The nanobody in this case covers a broad surface of a flavoprotein, made up of two helical patches and the loop and short stretch of strand that lie between them. The surface mixes nonpolar side chains, exposed backbone and charged groups, and the binder meets it with its framework as well as its CDR loops.

Target sequence: MHQYEAESTKRWSGIVTAFDGFVLLSPQYNWGYPAVLKNALDTLYAEWRGKPVSMVTYGGHGGFQAALALGLVVRGLHMRPLATNPQITISEQATDERGQLIDADALLEPYRPSFLALGKEFLSSGKD

Starting nanobody: EVQLVESGGGLVQAGGSLRLSCVASGIIFSSSTFAWYRQPPGNERDWVATINQYGTTEADSVKGRFTVSRDNAKNTLYLQMNSLEPEDTATYYCWDQRRLIWGQGTLVTVSS

Backbone model:
Amino acid sequence: MHQYEAESTKRWSGIVTAFDGFVLLSPQYNWGYPAVLKNALDTLYAEWRGKPVSMVTYGGHGGFQAALALGLVVRGLHMRPLATNPQITISEQATDERGQLIDADALLEPYRPSFLALGKEFLSSGKD
Amino acid sequence: EVQLVESGGGLVQAGGSLRLSCVASGIIFSSSTFAWYRQPPGNERDWVATINQYGTTEADSVKGRFTVSRDNAKNTLYLQMNSLEPEDTATYYCWDQRRLIWGQGTLVTVSS
């Protein structure tokens, strides 16, 4: 048991160490973000420090409470939150009876300026 | 009904300065993320700078020359543009990320 936890943590550490920046893509559940995302962030510490991060949240009101909560966590991990953190509103009319998006391209098109800005913020952060 | 209105554009010589304003009406300004974009003639809109409640960031092409700021009491977003170059010629737009709203744009022309 202890061996398995240590090995999964070592693999996760290796993955996080290999990247210079992150996008945290998260739904909003109960004004927060999923517990599994919190666990993934909490398992490591030093590996996050100084790395740029953006929170991309979604929900009925863009997932803005989840974005606020994640904002505290990433700052506590000493990451560098970027200025652009898209908050995608998914209305009931945007999904079918199975909860799947009816037209993902149409939903996301208005957010294109935000994602273009985010891409450039990441590129700029790599030069720092 | 939310509106964004840019002003302050005009003709300026290379090396000069301009300050653009974007007045927001009908919104609660303080919690929103705003950005400036520009559209050079014949090109797509390109990101210039973003501001949120924690800070700002600028595109590499304007870093050190342009500064974005806001005055929450006046519901106004600013873009201070210094050391202007002909390549900065564009229509400048402000953008409300939360509401997905563009302003009408203000033209900046930088002559050589």

Residues are numbered sequentially along each chain, not by an antibody scheme. All structures and binding outcomes here are computed predictions, with no measured affinities behind them.

In the starting model, the binder's CDR2 lies against target R75, A83, T84 and E121, while CDR3 reaches N85, P110, Y111 and P113. Framework residues follow the target helix from P113 to K127. Each candidate carries one replacement and is compared with the current lead, which is initially the starting design.

## Candidate 1: L100->V

The binder's L100, in CDR3, rests against target P110 and Y111. Shortening it to valine has a negative predicted effect. V100 touches the same pair, and binder Y37 gains a hydrogen bond to the backbone of target S114, but the smaller side chain probably covers the two rings less fully.

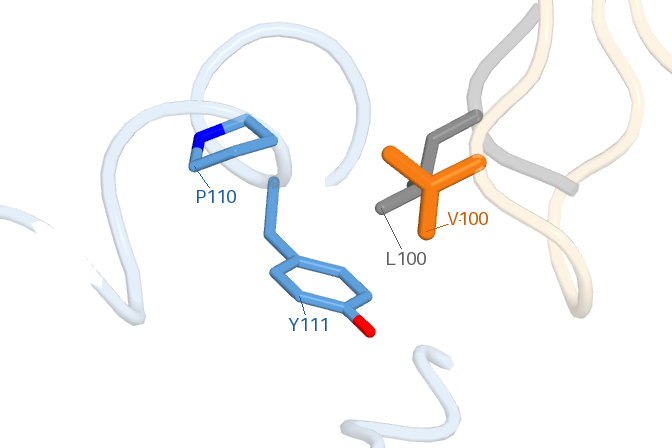
L100->V beside target P110 and Y111, with the old side chain gray, the new one orange and target residues blue, as in all close-ups. Dashes in these pictures mark polar contacts in a single prediction; the text goes by what most predictions agree on, which may be fewer bonds.

## Candidate 2: T33->K

T33 in the binder's CDR1 only grazes target A83. With lysine here, the candidate is expected to be a much weaker binder, and no reliable bound arrangement emerges. A long, charged side chain may find neither room nor a compensating charge beside this loop.

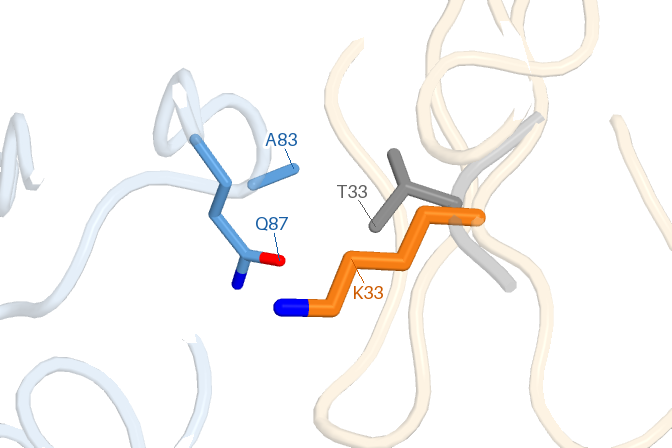
T33->K, laid onto the earlier design's pose, near target A83 and Q87.

## Candidate 3: S31->F

Binder S31, also in CDR1, has no consistent contact with the target. The predicted effect of phenylalanine is positive. Its ring settles against target L68, apparently turning an idle position into a hydrophobic contact. F31 is carried forward in the new lead.

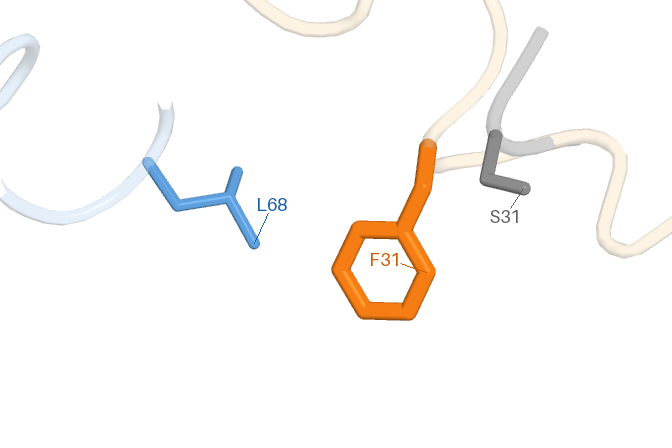
S31->F next to target L68.

## Candidate 4: T50->V

In the binder's CDR2, T50 sits against target A83 and hydrogen bonds to T84. Valine, nearly the same shape, is expected to give a weaker binder. The A83 contact survives, but the bond to T84 disappears with the hydroxyl, which suggests that this polar group is useful.

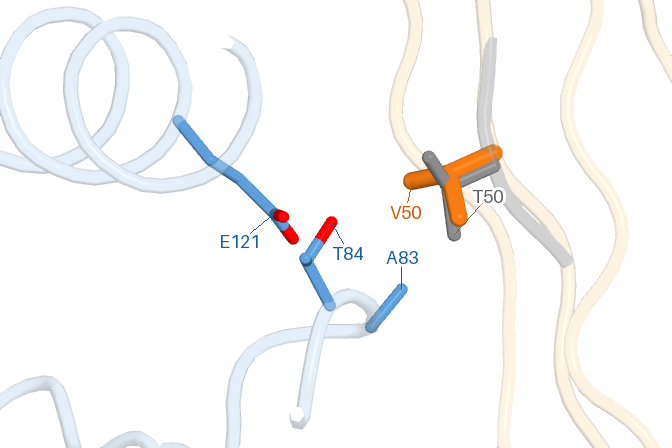
T50->V with target A83, T84 and E121.

## Candidate 5: L100->I

Isoleucine replaces its isomer at binder position 100, where leucine meets target P110 and Y111. The predicted effect is negative. Both contacts remain, so the list of partners does not explain the loss. Isoleucine and valine both branch close to the backbone, and that shape may fit less well than leucine's.

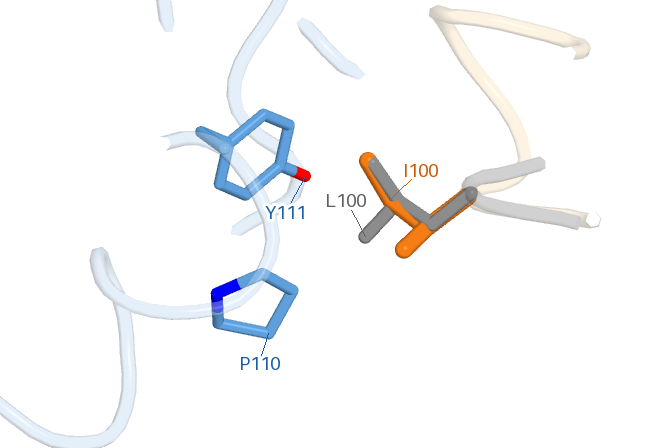
L100->I against target P110 and Y111.

## Candidate 6: N52->F

The binder's N52, in CDR2, lies against target A83 and hydrogen bonds to its backbone. Phenylalanine has a strongly negative predicted effect, leaving the placement of the binder uncertain. The ring cannot reproduce the amide's hydrogen bond and may also crowd the loop.

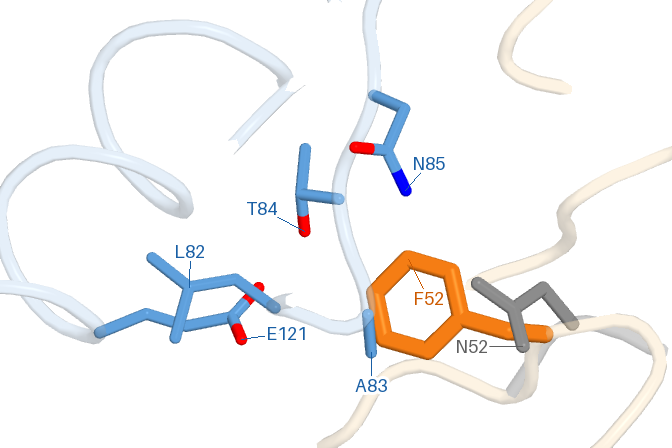
N52->F, laid onto the earlier design's pose, beside target L82 to N85 and E121.

## Candidate 7: Y54->H

Y54 in the binder's CDR2 leans on target R75. The histidine version is expected to be a weaker binder. H54 still meets R75, but its smaller, more polar ring probably offers the helix less surface to pack against.

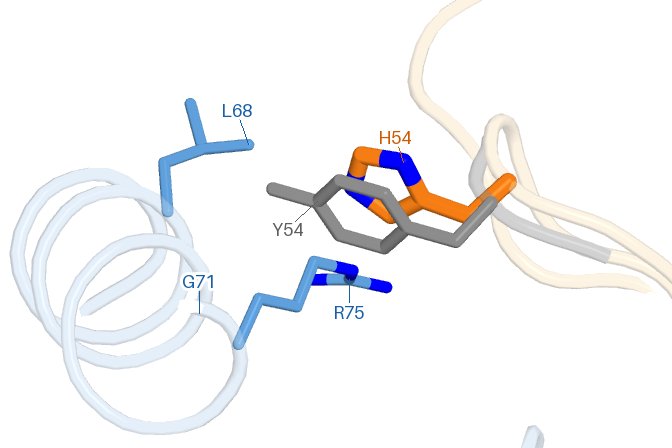
Y54->H near target L68, G71 and R75.

## Candidate 8: F31->M

Binder F31, which contacts target L68, is exchanged for methionine. The predicted effect is neutral. M31 reaches L68 too, suggesting that a sizeable nonpolar side chain serves here whether or not it is aromatic. The current lead keeps F31.

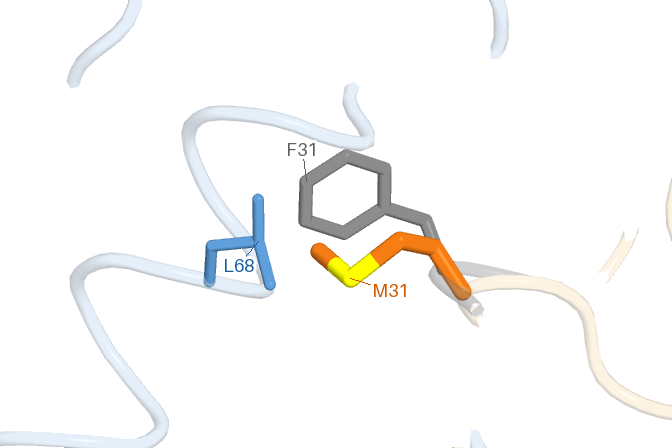
F31->M alongside target L68.

## Candidate 9: W95->T

In the current lead, W95 of CDR3 covers target P113 and hydrogen bonds to S114. Threonine is expected to make a far weaker binder, and the complex can no longer be modelled with confidence. Aromatic rings pair well with proline, and removing the large indole probably leaves a gap that threonine cannot fill.

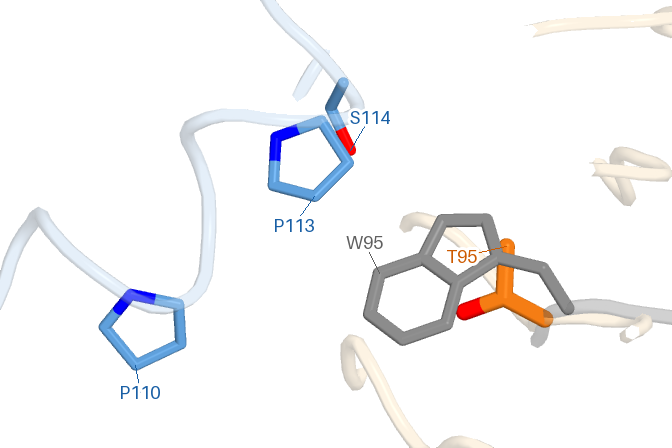
W95->T with target P110, P113 and S114.

## Candidate 10: T33->V

Valine replaces binder T33, whose only contact is a light one with target A83. The predicted effect is strongly positive, and V33 joins F31 in the new lead.

V33 itself merely brushes target A83, N85 and Q87, but its neighbours gain contacts. Binder F31 meets target F64, Q53 meets L68, and N52 hydrogen bonds to N85, while binder Q97 loses its bond to the N85 backbone. A compact nonpolar residue may help the surrounding loops settle, an indirect benefit that lysine evidently could not offer.

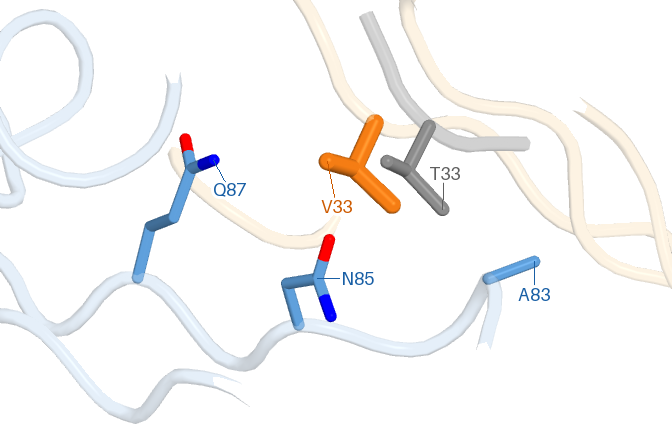
T33->V beside target A83, N85 and Q87.

## Candidate 11: Y54->D

Binder Y54 now lies across target L68, G71, L72 and R75 and hydrogen bonds to the L68 backbone. With aspartate, the candidate is expected to be a much weaker binder.

D54 forms a salt bridge with R75 but touches none of the other three. The binder also loses the bonds from N52 to target N85 and from Q97 to the Q87 backbone, along with Q53's contact with L68, although Q97 regains the N85 backbone. One exposed charge pair seems a poor substitute for a broad ring, in keeping with the histidine result.

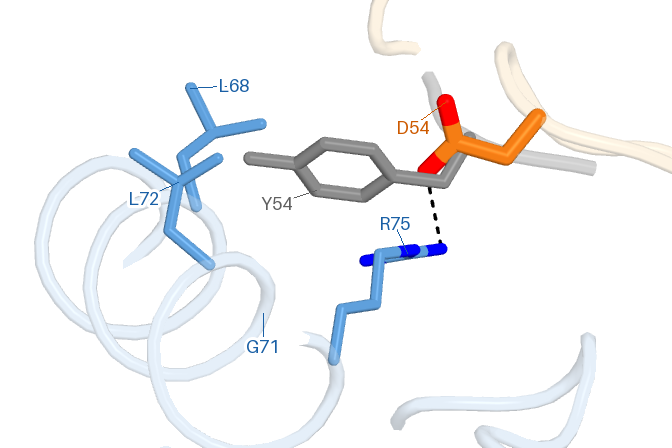
Y54->D facing target L68, G71, L72 and R75.

## Candidate 12: L100->F

Phenylalanine takes the place of binder L100 against target P110 and Y111. The predicted effect is sharply negative, with no dependable binding geometry. Although a ring could in principle complement these residues, the site may be too confined for one.

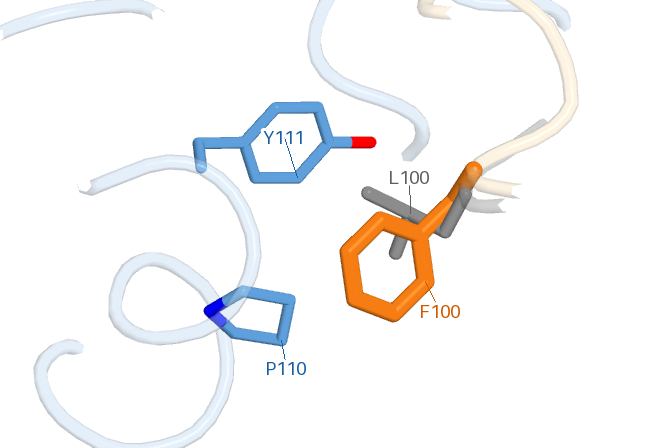
L100->F at target P110 and Y111.

## Candidate 13: Q97->Y

Q97, in the binder's CDR3, contacts target P86 and Q87 and hydrogen bonds to the Q87 backbone. A tyrosine here is expected to produce a far weaker binder, and its position on the target is unresolved. The rigid ring probably cannot follow the slender glutamine's path to that backbone.

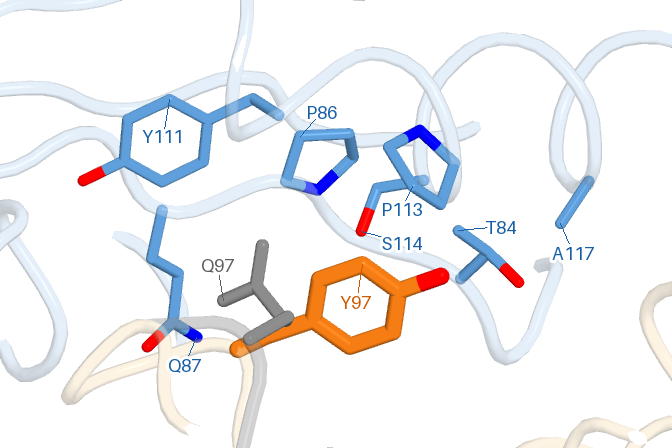
Q97->Y, laid onto the earlier design's pose, among target residues including P86, Q87, Y111 and S114.

## Candidate 14: T57->L

Binder T57, in CDR2, touches target E121 and hydrogen bonds to it. For leucine the predicted effect is strongly negative, and no convincing complex is found. A bulky, wholly nonpolar side chain may crowd the glutamate and screen its charge from water.

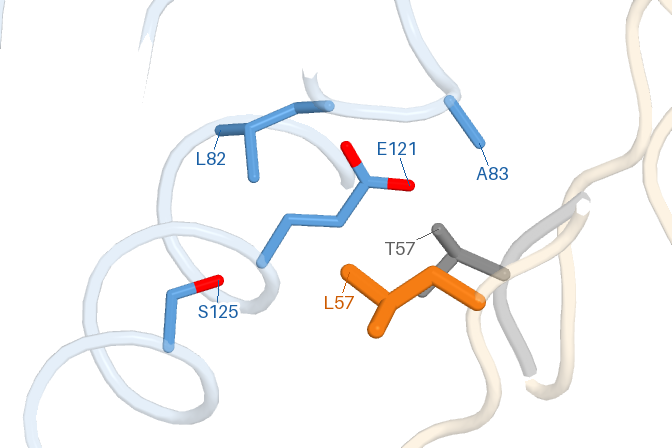
T57->L near target L82, A83, E121 and S125.

## Candidate 15: T57->A

The same binder threonine, with its bond to target E121, is trimmed to alanine. This candidate is expected to be a stronger binder, and it becomes the current lead. A57 still touches E121 without the hydrogen bond, and binder T50 no longer packs against target T84. These losses do not account for a gain, though a small side chain may sit more easily beside the glutamate.

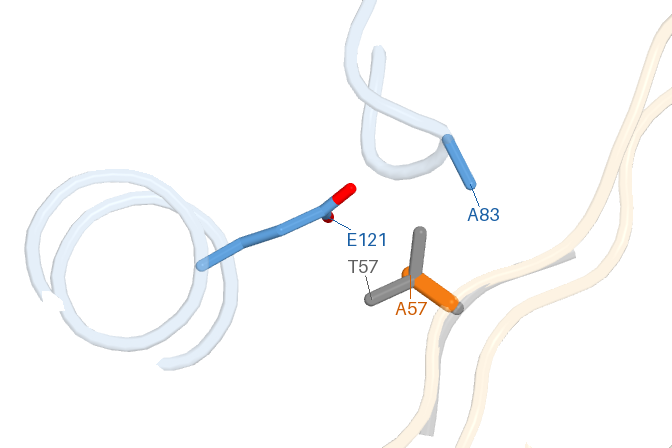
T57->A with target A83 and E121.

## Candidate 16: L100->N

Asparagine, similar in size but polar, replaces binder L100 at target P110 and Y111. The predicted effect is large and negative. N100 scarcely reaches either residue. Elsewhere, binder F31 loses target F64, Y54 stops packing on L68, and Q97 shifts its backbone bond from Q87 to N85. Losing a hydrophobic support at one edge may unsettle the whole interface.

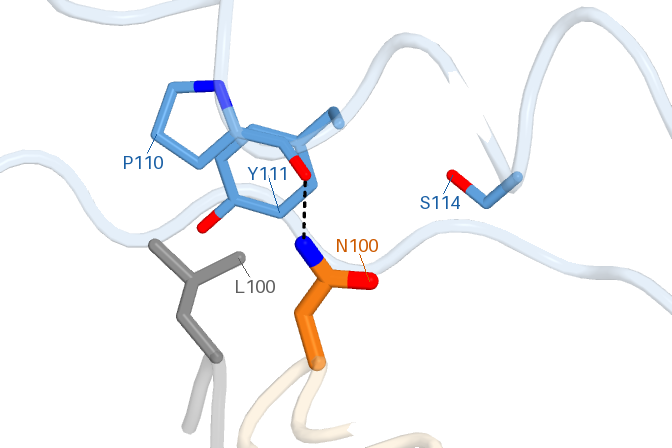
L100->N near target P110, Y111 and S114.

## Candidate 17: Q97->E

Glutamate puts a charge on binder position 97, where glutamine contacts target P86 and Q87 and bonds to the Q87 backbone. The result is expected to be a much weaker binder.

E97 keeps that bond and the P86 contact, and adds contact with target Y111 and a bond to S114. Binder W95 and R98 gain hydrogen bonds to S114 and Q87 respectively. However, packing is lost between binder Y54 and target L72, W95 and S114, and R98 and H61. The extra bonds may not repay the cost of partly burying a carboxylate with no positive partner.

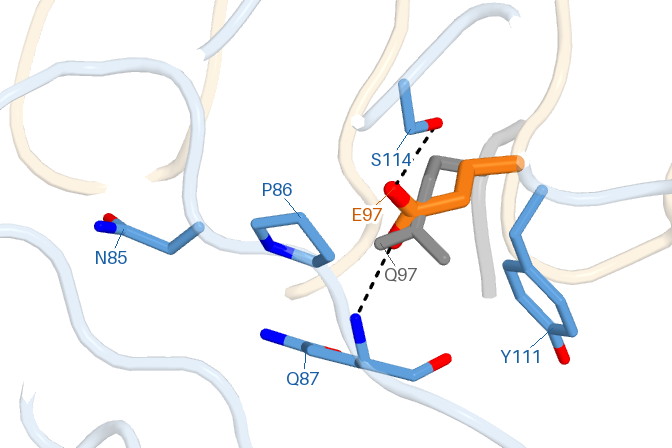
Q97->E among target N85, P86, Q87, Y111 and S114.

## Candidate 18: A57->N

Binder A57, resting against target E121, becomes asparagine. The predicted effect is essentially nil, so alanine stays. N57 restores a hydrogen bond to E121, while binder K63 loses its bond to target S124 and Q97 no longer packs on Q87. Asparagine is close to leucine in size, so its tolerance suggests that a larger side chain can fit if it pairs with the glutamate.

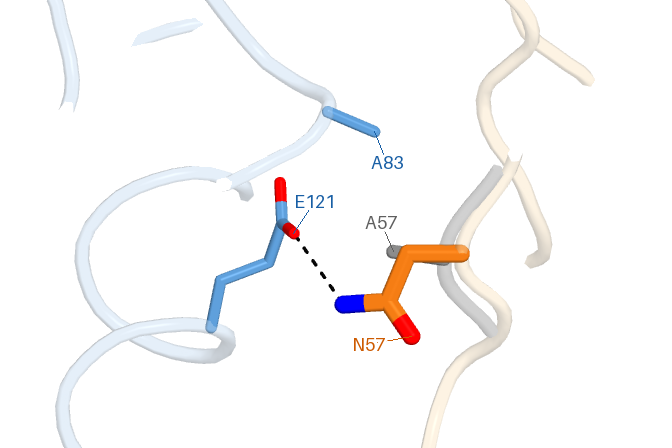
A57->N beside target A83 and E121.

## What this target asks of a binder

The best design overall is candidate 15, which combines S31->F, T33->V and T57->A. It is expected to be a much stronger binder than the starting nanobody, and its interface is modelled with confidence.

Final sequence: EVQLVESGGGLVQAGGSLRLSCVASGIIFSFSVFAWYRQPPGNERDWVATINQYGTAEADSVKGRFTVSRDNAKNTLYLQMNSLEPEDTATYYCWDQRRLIWGQGTLVTVSS

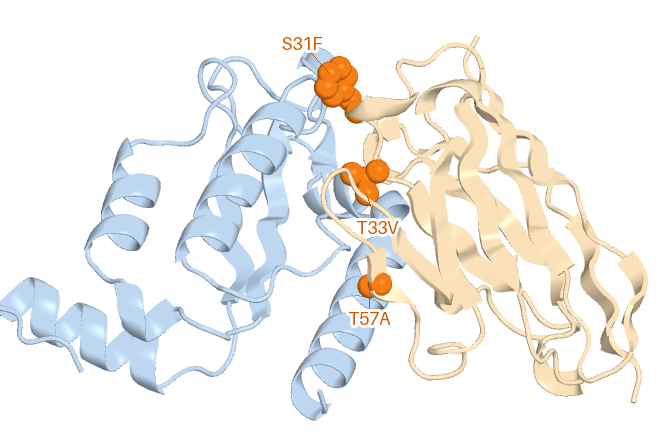
The whole final complex, with the target pale blue, the binder pale orange and the side chains that differ from the start as orange spheres.

The predictions favor well-fitted nonpolar cover on the two helical patches. On the first, binder position 31 takes phenylalanine or methionine near target L68, with F31 resting on F64 in the final model, and Y54 spans L68 to R75. On the second, W95 covers target P113, and leucine at binder position 100 suits P110 and Y111 better than any alternative tried.

Along the target's A83 to Q87 stretch, the predictions favor neutral hydrogen bonding side chains at binder T50, N52 and Q97, with a compact valine at 33. Facing target E121, alanine or asparagine serves at binder position 57.

Other contacts appear in the final model but were never varied. Binder Y37 and W102 flank target P113, W47 lies over A117, K120 and E121, and R98 reaches H61, G62, F64, Q87 and T89. Binder D46 and D60 form salt bridges with target K120 and K127.

The predictions disfavor new charges at binder positions 33, 54 and 97, aromatic rings at 52, 97 and 100, leucine at 57, and smaller residues in place of Y54, W95 or L100. On this surface, an added hydrogen bond or salt bridge is not expected to help when it comes at the expense of packing.